Nanobody mutations against a bacterial GIY-YIG nuclease family protein

The target is a bacterial GIY-YIG nuclease family protein: MKVIYKITYPNGKIYIGSDLTDSINYFGSASNELIEQDFTREERRDFTIRKEILWESETASDKEVRRKEKEYIREYQSNDPEIGYNQRPKPRGGVKKAA

Starting nanobody, numbered sequentially along the chain: QVQLVESGGALVQPGGSLRLSCAASGFTSSIYLMRWYRQAPGKEREWVAAINLRKGKTTYEDSVKGRFTISRDDARNTVYLQMNSLKPEDTAVYYCAAVLLYRRRRLGRAGILTHWGQGTQVTVSS

Predicted complex (target, then binder):
Amino acid sequence: MKVIYKITYPNGKIYIGSDLTDSINYFGSASNELIEQDFTREERRDFTIRKEILWESETASDKEVRRKEKEYIREYQSNDPEIGYNQRPKPRGGVKKAA
Amino acid sequence: QVQLVESGGALVQPGGSLRLSCAASGFTSSIYLMRWYRQAPGKEREWVAAINLRKGKTTYEDSVKGRFTISRDDARNTVYLQMNSLKPEDTAVYYCAAVLLYRRRRLGRAGILTHWGQGTQVTVSS
Repeated sequence: MKVIYKITYPNGKIYIGSDLTDSINYFGSASNELIEQDFTREERRDFTIRKEILWESETASDKEVRRKEKEYIREYQSNDPEIGYNQRPKPRGGVKKAA
Repeated sequence: QVQLVESGGALVQPGGSLRLSCAASGFTSSIYLMRWYRQAPGKEREWVAAINLRKGKTTYEDSVKGRFTISRDDARNTVYLQMNSLKPEDTAVYYCAAVLLYRRRRLGRAGILTHWGQGTQVTVSS
């Protein structure tokens, strides 16, 4: 089962990610710097996040899943630091995708 | 409290154009993002377009890119969806949704809230 998920942090900010391997413990690669800036040490002592599945498929290709993930990021604008912790798309110019 | 009222839905012929409005009232200064959704009979609601009211960024679902344009009039607290080259598959109830950022009211909790309008019907005759 491949999934697209949303993480909601205690401050209401979000992260949109995909899990191609059906890993229950996978929480993606949200920006550690942005998260660390938003929470004091005391707030992190009781740090509750909510993970919810936005979309799932047994048959979609990895390419289709990544396309759908980008669509959710466009919908939520979760790469805006006021809204979320997604790091893509990058804020400056077109960098040729490496792989 | 925020209230959203959609208007401008109508019956139009294929290839025609229509402009929808989403007027916001109440505590509108917290609105950060406005989105349009649509729901056809028997289908799930789907996202169409979004505009960031502070930063101006617009985003679109792939099937409407180049045909639909989201815009705003801050003086009237209104967001528009200009729909061109309309097709029968665009027939749906169109909803606007406002995303509010608000400061924390209780310890450990801050909020991003979504408010929905009641919808406006768009019908594209075949």

All structures and binding changes here are computed predictions, and none is confirmed by experiment.

1. What does Tyr32His + Leu33Trp + Thr59Gln do to the starting nanobody? In CDR1, Tyr32 hydrogen-bonds to target Asp80 and lies against Glu82 and Ile83, while Leu33 touches target Gln77. In CDR2, Thr59 hydrogen-bonds to the backbone of target Arg74. Result: Predicted affinity decreases sharply, and the start remains the parent, the best design so far. No reliable pose emerges to show which mutation is responsible.

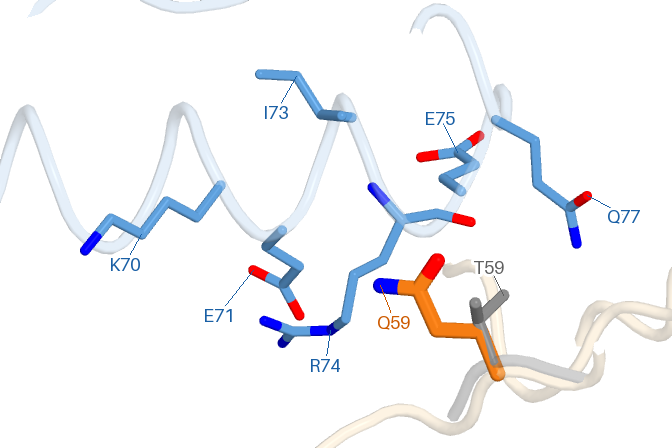
Thr59Gln on the parent's pose near target Arg74 and Gln77, with the old side chain gray, the new one orange and target residues blue. Here and below, any dashes link polar atoms that lie close in one sampled model; the discussion ignores those that don't recur across predictions.

2. What if Leu33, resting against target Gln77, changes alone, as Leu33Arg? Result: This design is a much poorer predicted binder, with an uncertain placement. A long, charged side chain probably fits badly where leucine packs.

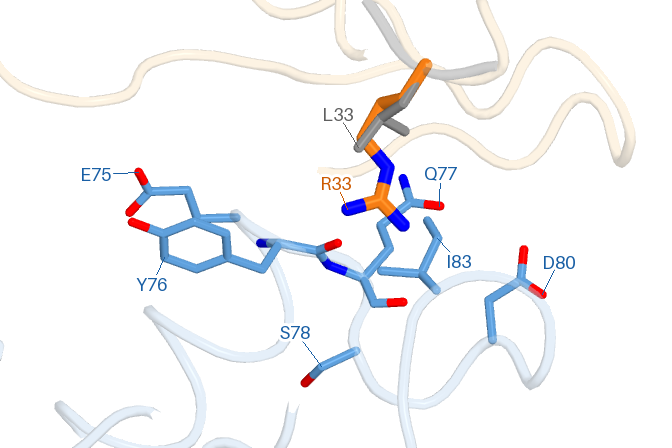
Leu33Arg on the parent's pose near target Tyr76 and Gln77.

3. Leu101 in CDR3 has no stable contact with the target. How does Leu101Arg fare? Result: Predicted affinity increases, and this design becomes the parent. Arg101 hydrogen-bonds to the backbone of target Glu82, probably because it has the reach and donor groups that leucine lacks. Binder Arg35 now packs against target Glu75 instead of bonding to its backbone.

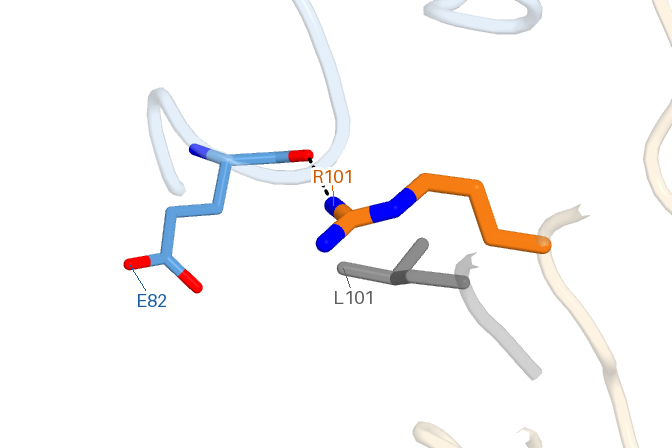
Leu101Arg with target Glu82.

4. What follows from Ala50Asn + Asn52Leu + Leu107Tyr? In CDR2, Ala50 grazes target Arg74, Glu75 and Gln77, and Asn52 hydrogen-bonds to target Gln77 and Asp80. Leu107 in CDR3 brushes target Asp46. Result: The set is predicted to destabilize the complex greatly, and no dependable pose is found. Crowding around target Gln77 and the loss of asparagine's hydrogen bonds are both possible causes.

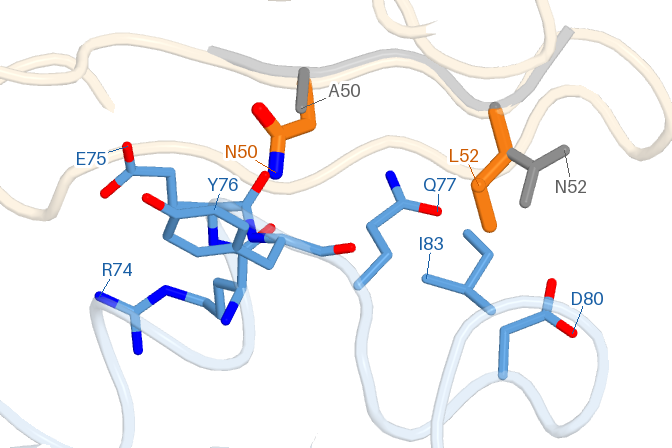
Ala50Asn + Asn52Leu on the parent's pose near target Glu75, Gln77 and Asp80.

5. Lys57 in CDR2 hydrogen-bonds through its backbone to target Gln77. What is the effect of Lys57Gln? Result: The design is a poorer predicted binder. Gln57 keeps the bond, so the contacts do not explain the drop. Positive charge may help here, given the nearby target Asp80.

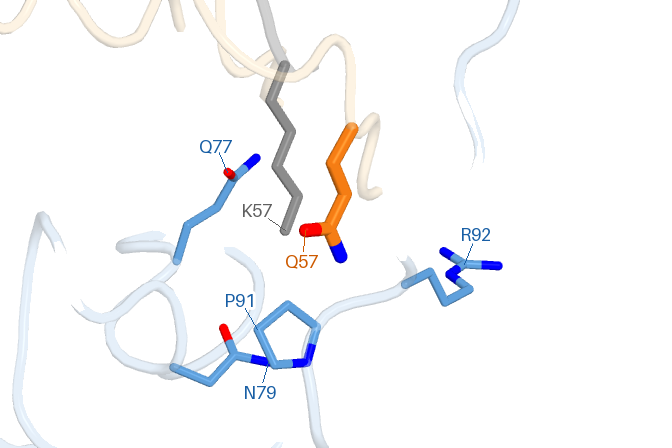
Lys57Gln with target Gln77, Asn79 and Pro91.

6. How does Leu33Gln + Asn52Tyr + Leu107Asn compare with the parent? Leu33 lies against target Tyr76 and Gln77, Asn52 bonds to target Gln77 and Asp80, and Leu107 just reaches target Asp46. Result: Predicted affinity decreases steeply, and the binder cannot be placed reliably. A polar residue at 33 or a bulky ring at 52 could disturb the fit around target Gln77.

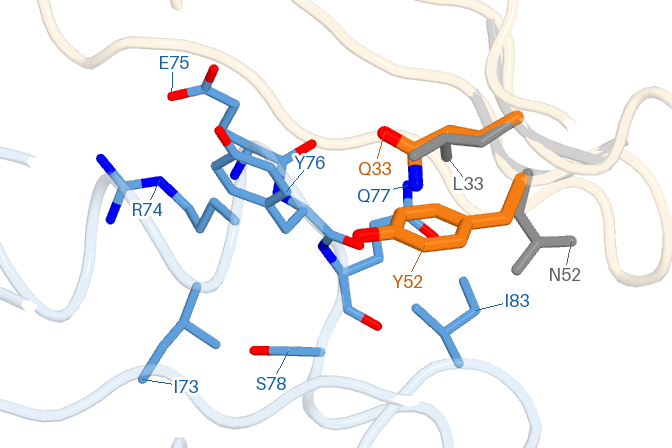
Leu33Gln + Asn52Tyr on the parent's pose near target Tyr76, Gln77 and Ile83.

7. What happens with Thr59Ala + Arg104Lys + Ala110His? Thr59 packs against and hydrogen-bonds to target Arg74 and Gln77. In CDR3, Arg104 has no lasting contact and Ala110 touches target Asn11. Result: This is a far poorer predicted binder. Ala59 keeps only the packing against target Arg74, Lys104 stays free, and His110 skims target Pro10, Asn11 and Gly12. Losing threonine's hydroxyl is a plausible cause, though it is not tested alone.

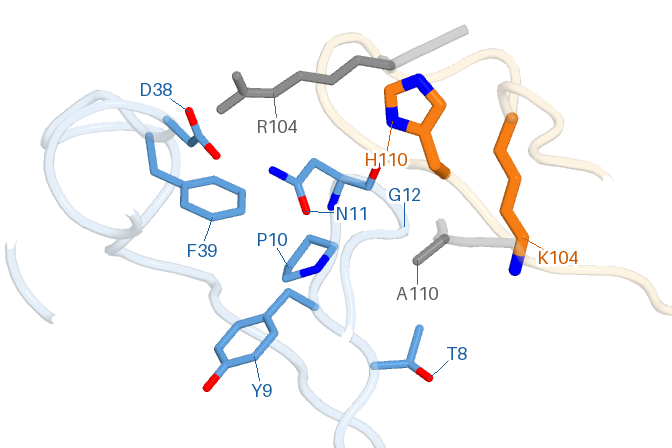
Arg104Lys + Ala110His with target Pro10, Asn11, Gly12 and Asp38.

8. Ile51 in CDR2 has only glancing contact with target Gln77. What does Ile51Leu do? Result: Predicted affinity is about unchanged, so the parent stays. Leu51 is equally peripheral, which may explain why the swap is tolerated. Binder Arg35 gains a salt bridge to target Glu75 and binder Lys57 packs against target Gln77, without evident benefit.

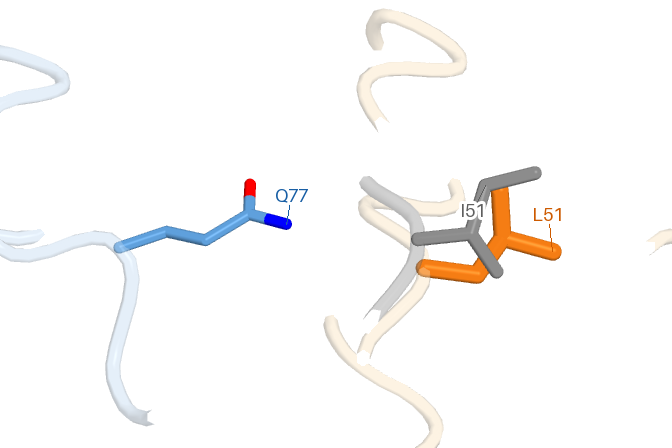
Ile51Leu with target Gln77.

9. What comes of Asn52Ser + Lys57Arg + Ala110Tyr? Asn52 bonds to target Gln77 and Asp80, the Lys57 backbone bonds to target Gln77, and Ala110 touches target Asn11. Result: The set is predicted to stabilize the complex, and all three mutations carry forward. Ser52 only grazes target Gln77 and Ile83. Arg57 keeps its backbone bond and adds a salt bridge to target Asp80 and packing against Pro91. Tyr110 still touches target Asn11 and bonds backbone to backbone with Pro10. The binder's Ala50 backbone also bonds to target Gln77. Together, these gains may outweigh asparagine's lost bonds.

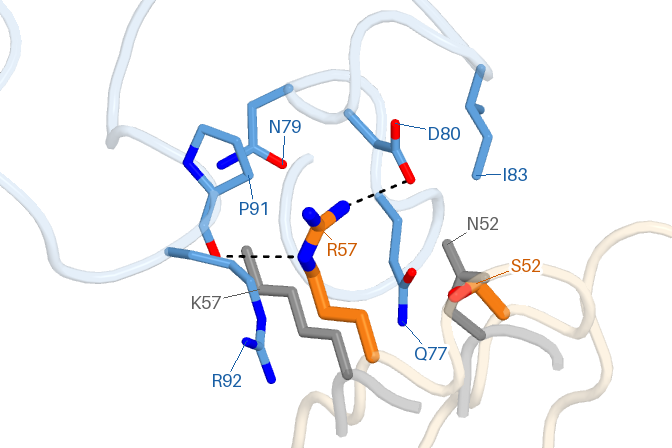
Asn52Ser + Lys57Arg with target Gln77, Asp80 and Pro91.

10. Thr59 hydrogen-bonds to target Gln77 and the backbone of target Arg74. How does Thr59Lys fare? Result: Predicted affinity decreases greatly, leaving no trustworthy pose. Lysine is probably too long to reproduce those bonds, and it would bring positive charge close to Arg74.

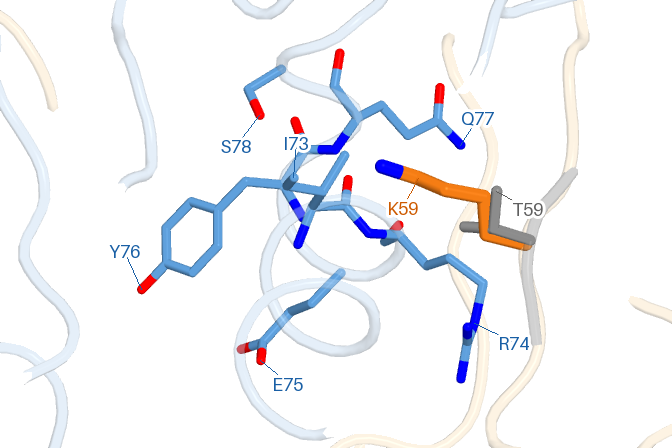
Thr59Lys on the parent's pose near target Arg74 and Gln77.

11. What about Tyr32Trp + Ala50Lys + Lys55Gly? Tyr32 rests on target Ile83, and the Ala50 backbone bonds to target Gln77. Lys55 in CDR2 forms a salt bridge with target Asp80 and touches Glu82. Result: The design is a much poorer predicted binder, and its orientation is unresolved. Crowding at 50 or the loss of charge at 55 could contribute.

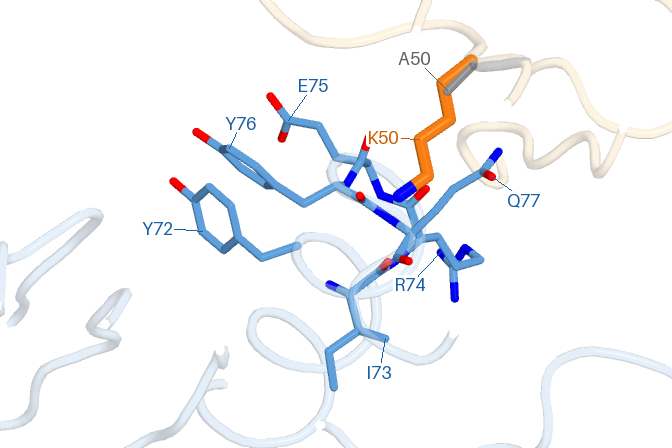
Ala50Lys on the parent's pose near target Arg74, Glu75 and Gln77.

12. What is the effect of Arg35Lys + Ser52Val + Arg101Lys? Arg35 in CDR1 forms a salt bridge with target Glu75, Ser52 grazes target Gln77 and Ile83, and Arg101 bonds to the target backbone at Gly12 and Glu82. Result: The combination is predicted to destabilize the complex severely. Lys35 keeps the bridge and Val52 packs against target Gln77 and Ile83, but Lys101 bonds only to the backbone of target Asn11. Binder Thr59 also loses its bond to Gln77. Lysine may be unable to replace arginine's forked donor group, or valine may crowd the site.

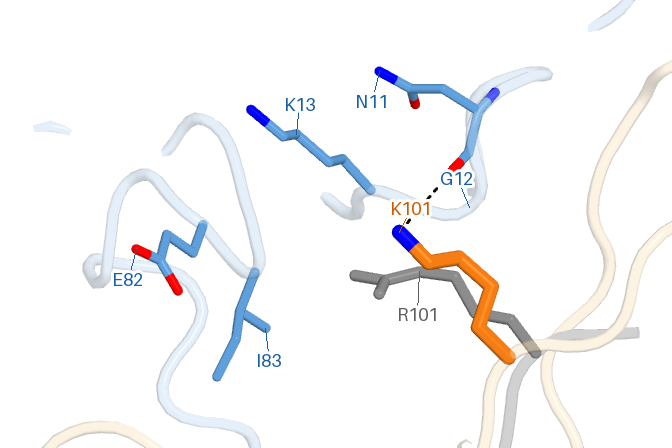
Arg101Lys with target Asn11, Gly12 and Glu82.

13. Arg54 in CDR2 packs against target Glu82 and forms a salt bridge with it. What does Arg54Tyr do? Result: A large decrease in predicted affinity follows, with no reliable model of the complex. The charge pair is probably important, and a neutral ring cannot supply it.

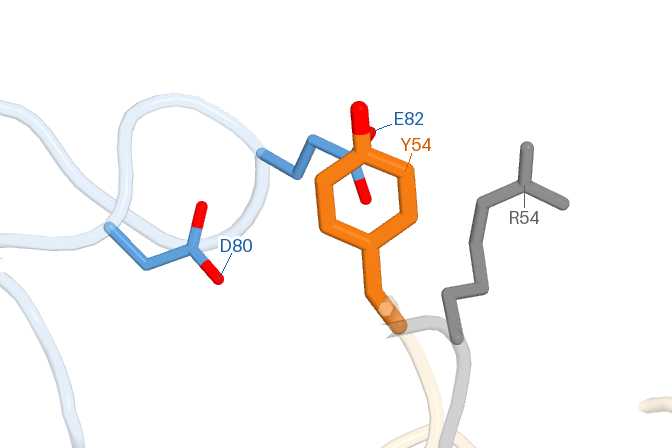
Arg54Tyr on the parent's pose near target Asp80 and Glu82.

14. How does Tyr32Phe + Ser52Gly + Arg109Ser compare with the parent? Tyr32 lies on target Ile83, and Ser52 lightly touches target Gln77 and Ile83. Arg109 in CDR3 contacts target Pro10 and forms a salt bridge with Asp46. Result: Predicted affinity holds roughly level, and the parent is kept. Phe32 retains the packing, the Gly52 backbone bonds to target Gln77, and Ser109 only brushes target Pro10. The lost bridge is either dispensable or offset by the other changes.

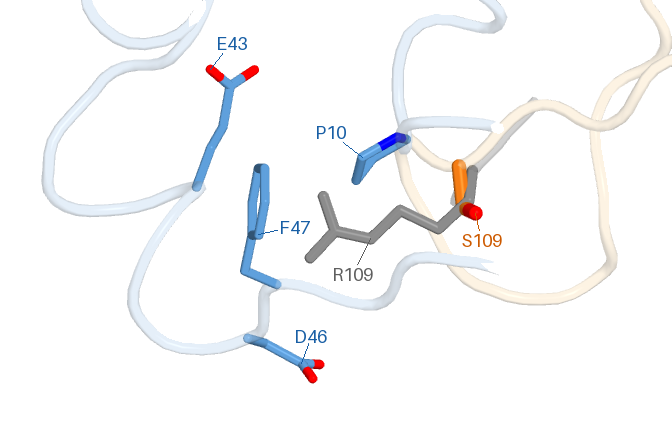
Arg109Ser with target Pro10 and Asp46.

15. Val99 in CDR3 makes no consistent target contact. What happens with Val99Leu? Result: The design is a comparable predicted binder and does not replace the parent. The longer Leu99 reaches target Tyr76, and binder Ile112 gains contact with target Lys6 and Gly12. Binder Arg101 loses its bond to Gly12, which may cancel these gains.

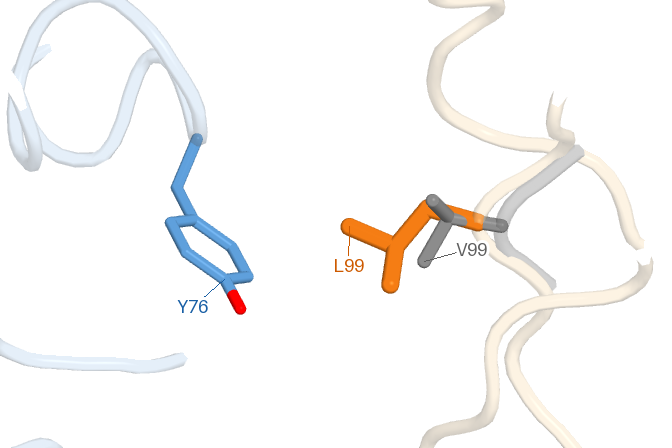
Val99Leu with target Tyr76.

16. What follows from Tyr32Ile + Val99Leu + Arg109Gln? Tyr32 rests on target Ile83, Val99 has no stable partner, and Arg109 touches target Pro10 and pairs with Asp46. Result: This is a better predicted binder and becomes the parent. Ile32 scarcely reaches target Ile83, Leu99 packs against target Tyr76, and Gln109 keeps target Pro10 without the salt bridge. Binder Lys65 no longer sits near the like-charged target Arg74. Since Val99Leu alone makes little difference, the gain probably needs at least one of the other mutations, though the contacts do not settle why.

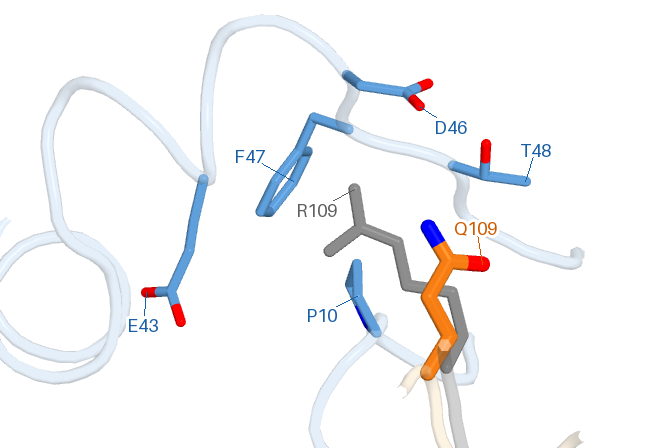
Arg109Gln with target Pro10, Asp46 and Thr48.

17. What does Leu33Gly + Gln109Arg + Ile112Thr do? Leu33 lies against target Tyr76 and Gln77, Gln109 against target Pro10, and Ile112 in CDR3 against target Thr8 and Gly12. Result: Predicted affinity decreases sharply. Gly33 has no steady contact and Thr112 keeps only target Gly12, while binder Arg35 loses its bridge to target Glu75. Arg109 regains the bridge to target Asp46, which apparently cannot offset these losses, including the nonpolar packing.

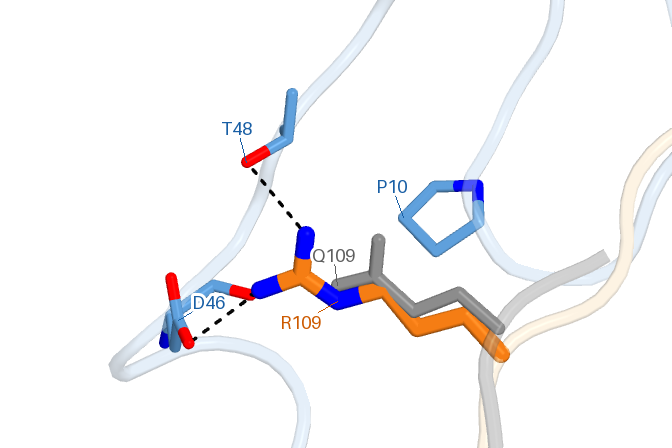
Gln109Arg with target Pro10, Asp46 and Thr48.

18. How does Ile32Tyr + Arg35Lys + Thr59Asp fare? Ile32 grazes target Ile83, Arg35 pairs with target Glu75, and Thr59 bonds to target Arg74 and Gln77. Result: The set is predicted to destabilize the complex. Tyr32 packs against target Ile83, and Lys35 keeps the salt bridge. Asp59 still bonds to target Gln77 but loses the bond to the Arg74 backbone, perhaps because a carboxylate cannot donate a hydrogen bond. Each mutation's share is unknown.

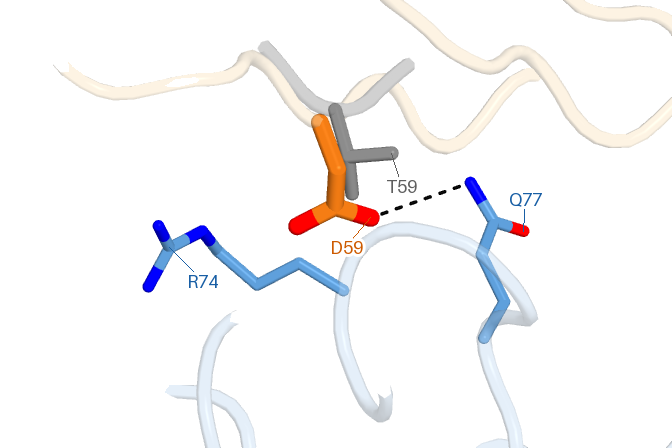
Thr59Asp with target Arg74 and Gln77.

19. What comes of Ala50Asn + Thr58Asn + Leu107Ile? The Ala50 backbone bonds to target Gln77, Thr58 in CDR2 brushes the same residue, and Leu107 has no persistent contact. Result: The design is a far poorer predicted binder, with no convincing pose. Every design that enlarges residue 50 fares this way, suggesting limited room, although none changes it alone.

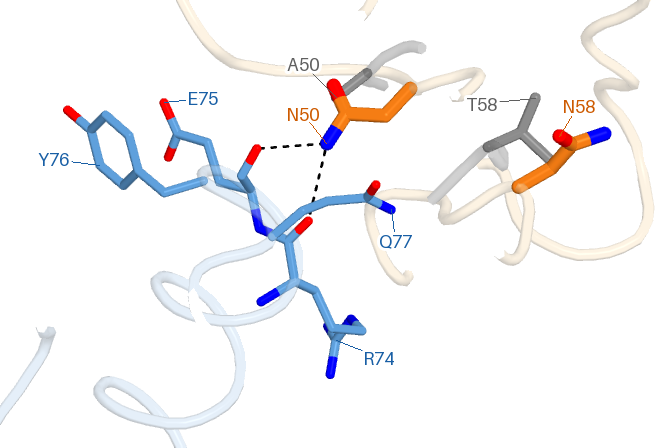
Ala50Asn + Thr58Asn on the parent's pose near target Arg74, Glu75 and Gln77.

Design 16 is the best overall and a far better predicted binder than the start. It carries Tyr32Ile + Asn52Ser + Lys57Arg + Val99Leu + Leu101Arg + Arg109Gln + Ala110Tyr, and its interface is modelled with confidence.

Final sequence: QVQLVESGGALVQPGGSLRLSCAASGFTSSIILMRWYRQAPGKEREWVAAISLRKGRTTYEDSVKGRFTISRDDARNTVYLQMNSLKPEDTAVYYCAALLRYRRRRLGQYGILTHWGQGTQVTVSS

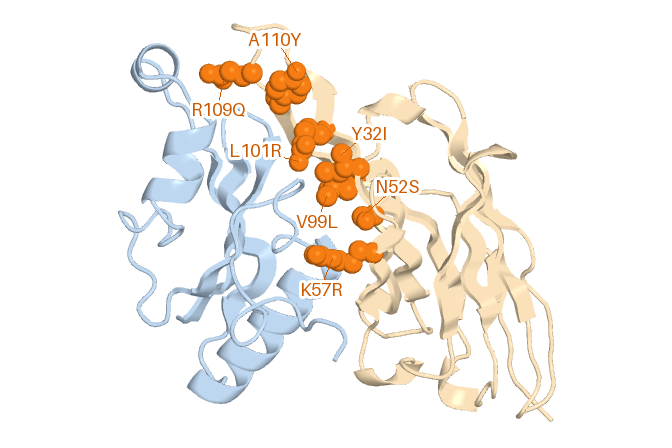
The final complex, with the target pale blue, the binder pale orange and side chains that differ from the start as orange spheres.

The predictions favor a binder that fits closely around target Arg74 to Gln77, where a helix ends. On the binder, this means a nonpolar leucine at 33, a small residue at 50 and a short hydrogen-bond donor, threonine, at 59. Small residues also appear to suit 52. Binder Arg35 and framework Tyr37 hold target Glu75, framework Trp47 lies along the helix, and framework Tyr60 and Asp62 engage target Arg74.

Near the target's acidic Asp80 and Glu82, the predictions favor positive side chains at binder positions 54, 57 and probably 55, with Arg101 reaching the target backbone. Binder Tyr110 and Ile112 cover the target from Thr8 to Gly12, while positions 32 and 109 accept several side chains and a salt bridge to target Asp46 seems optional. The clearest things to avoid are long, positive side chains at 33 or 59 and loss of charge at 54 or 57. Bulk at 50 or 52 also looks unfavorable, though that evidence comes only from combined mutations.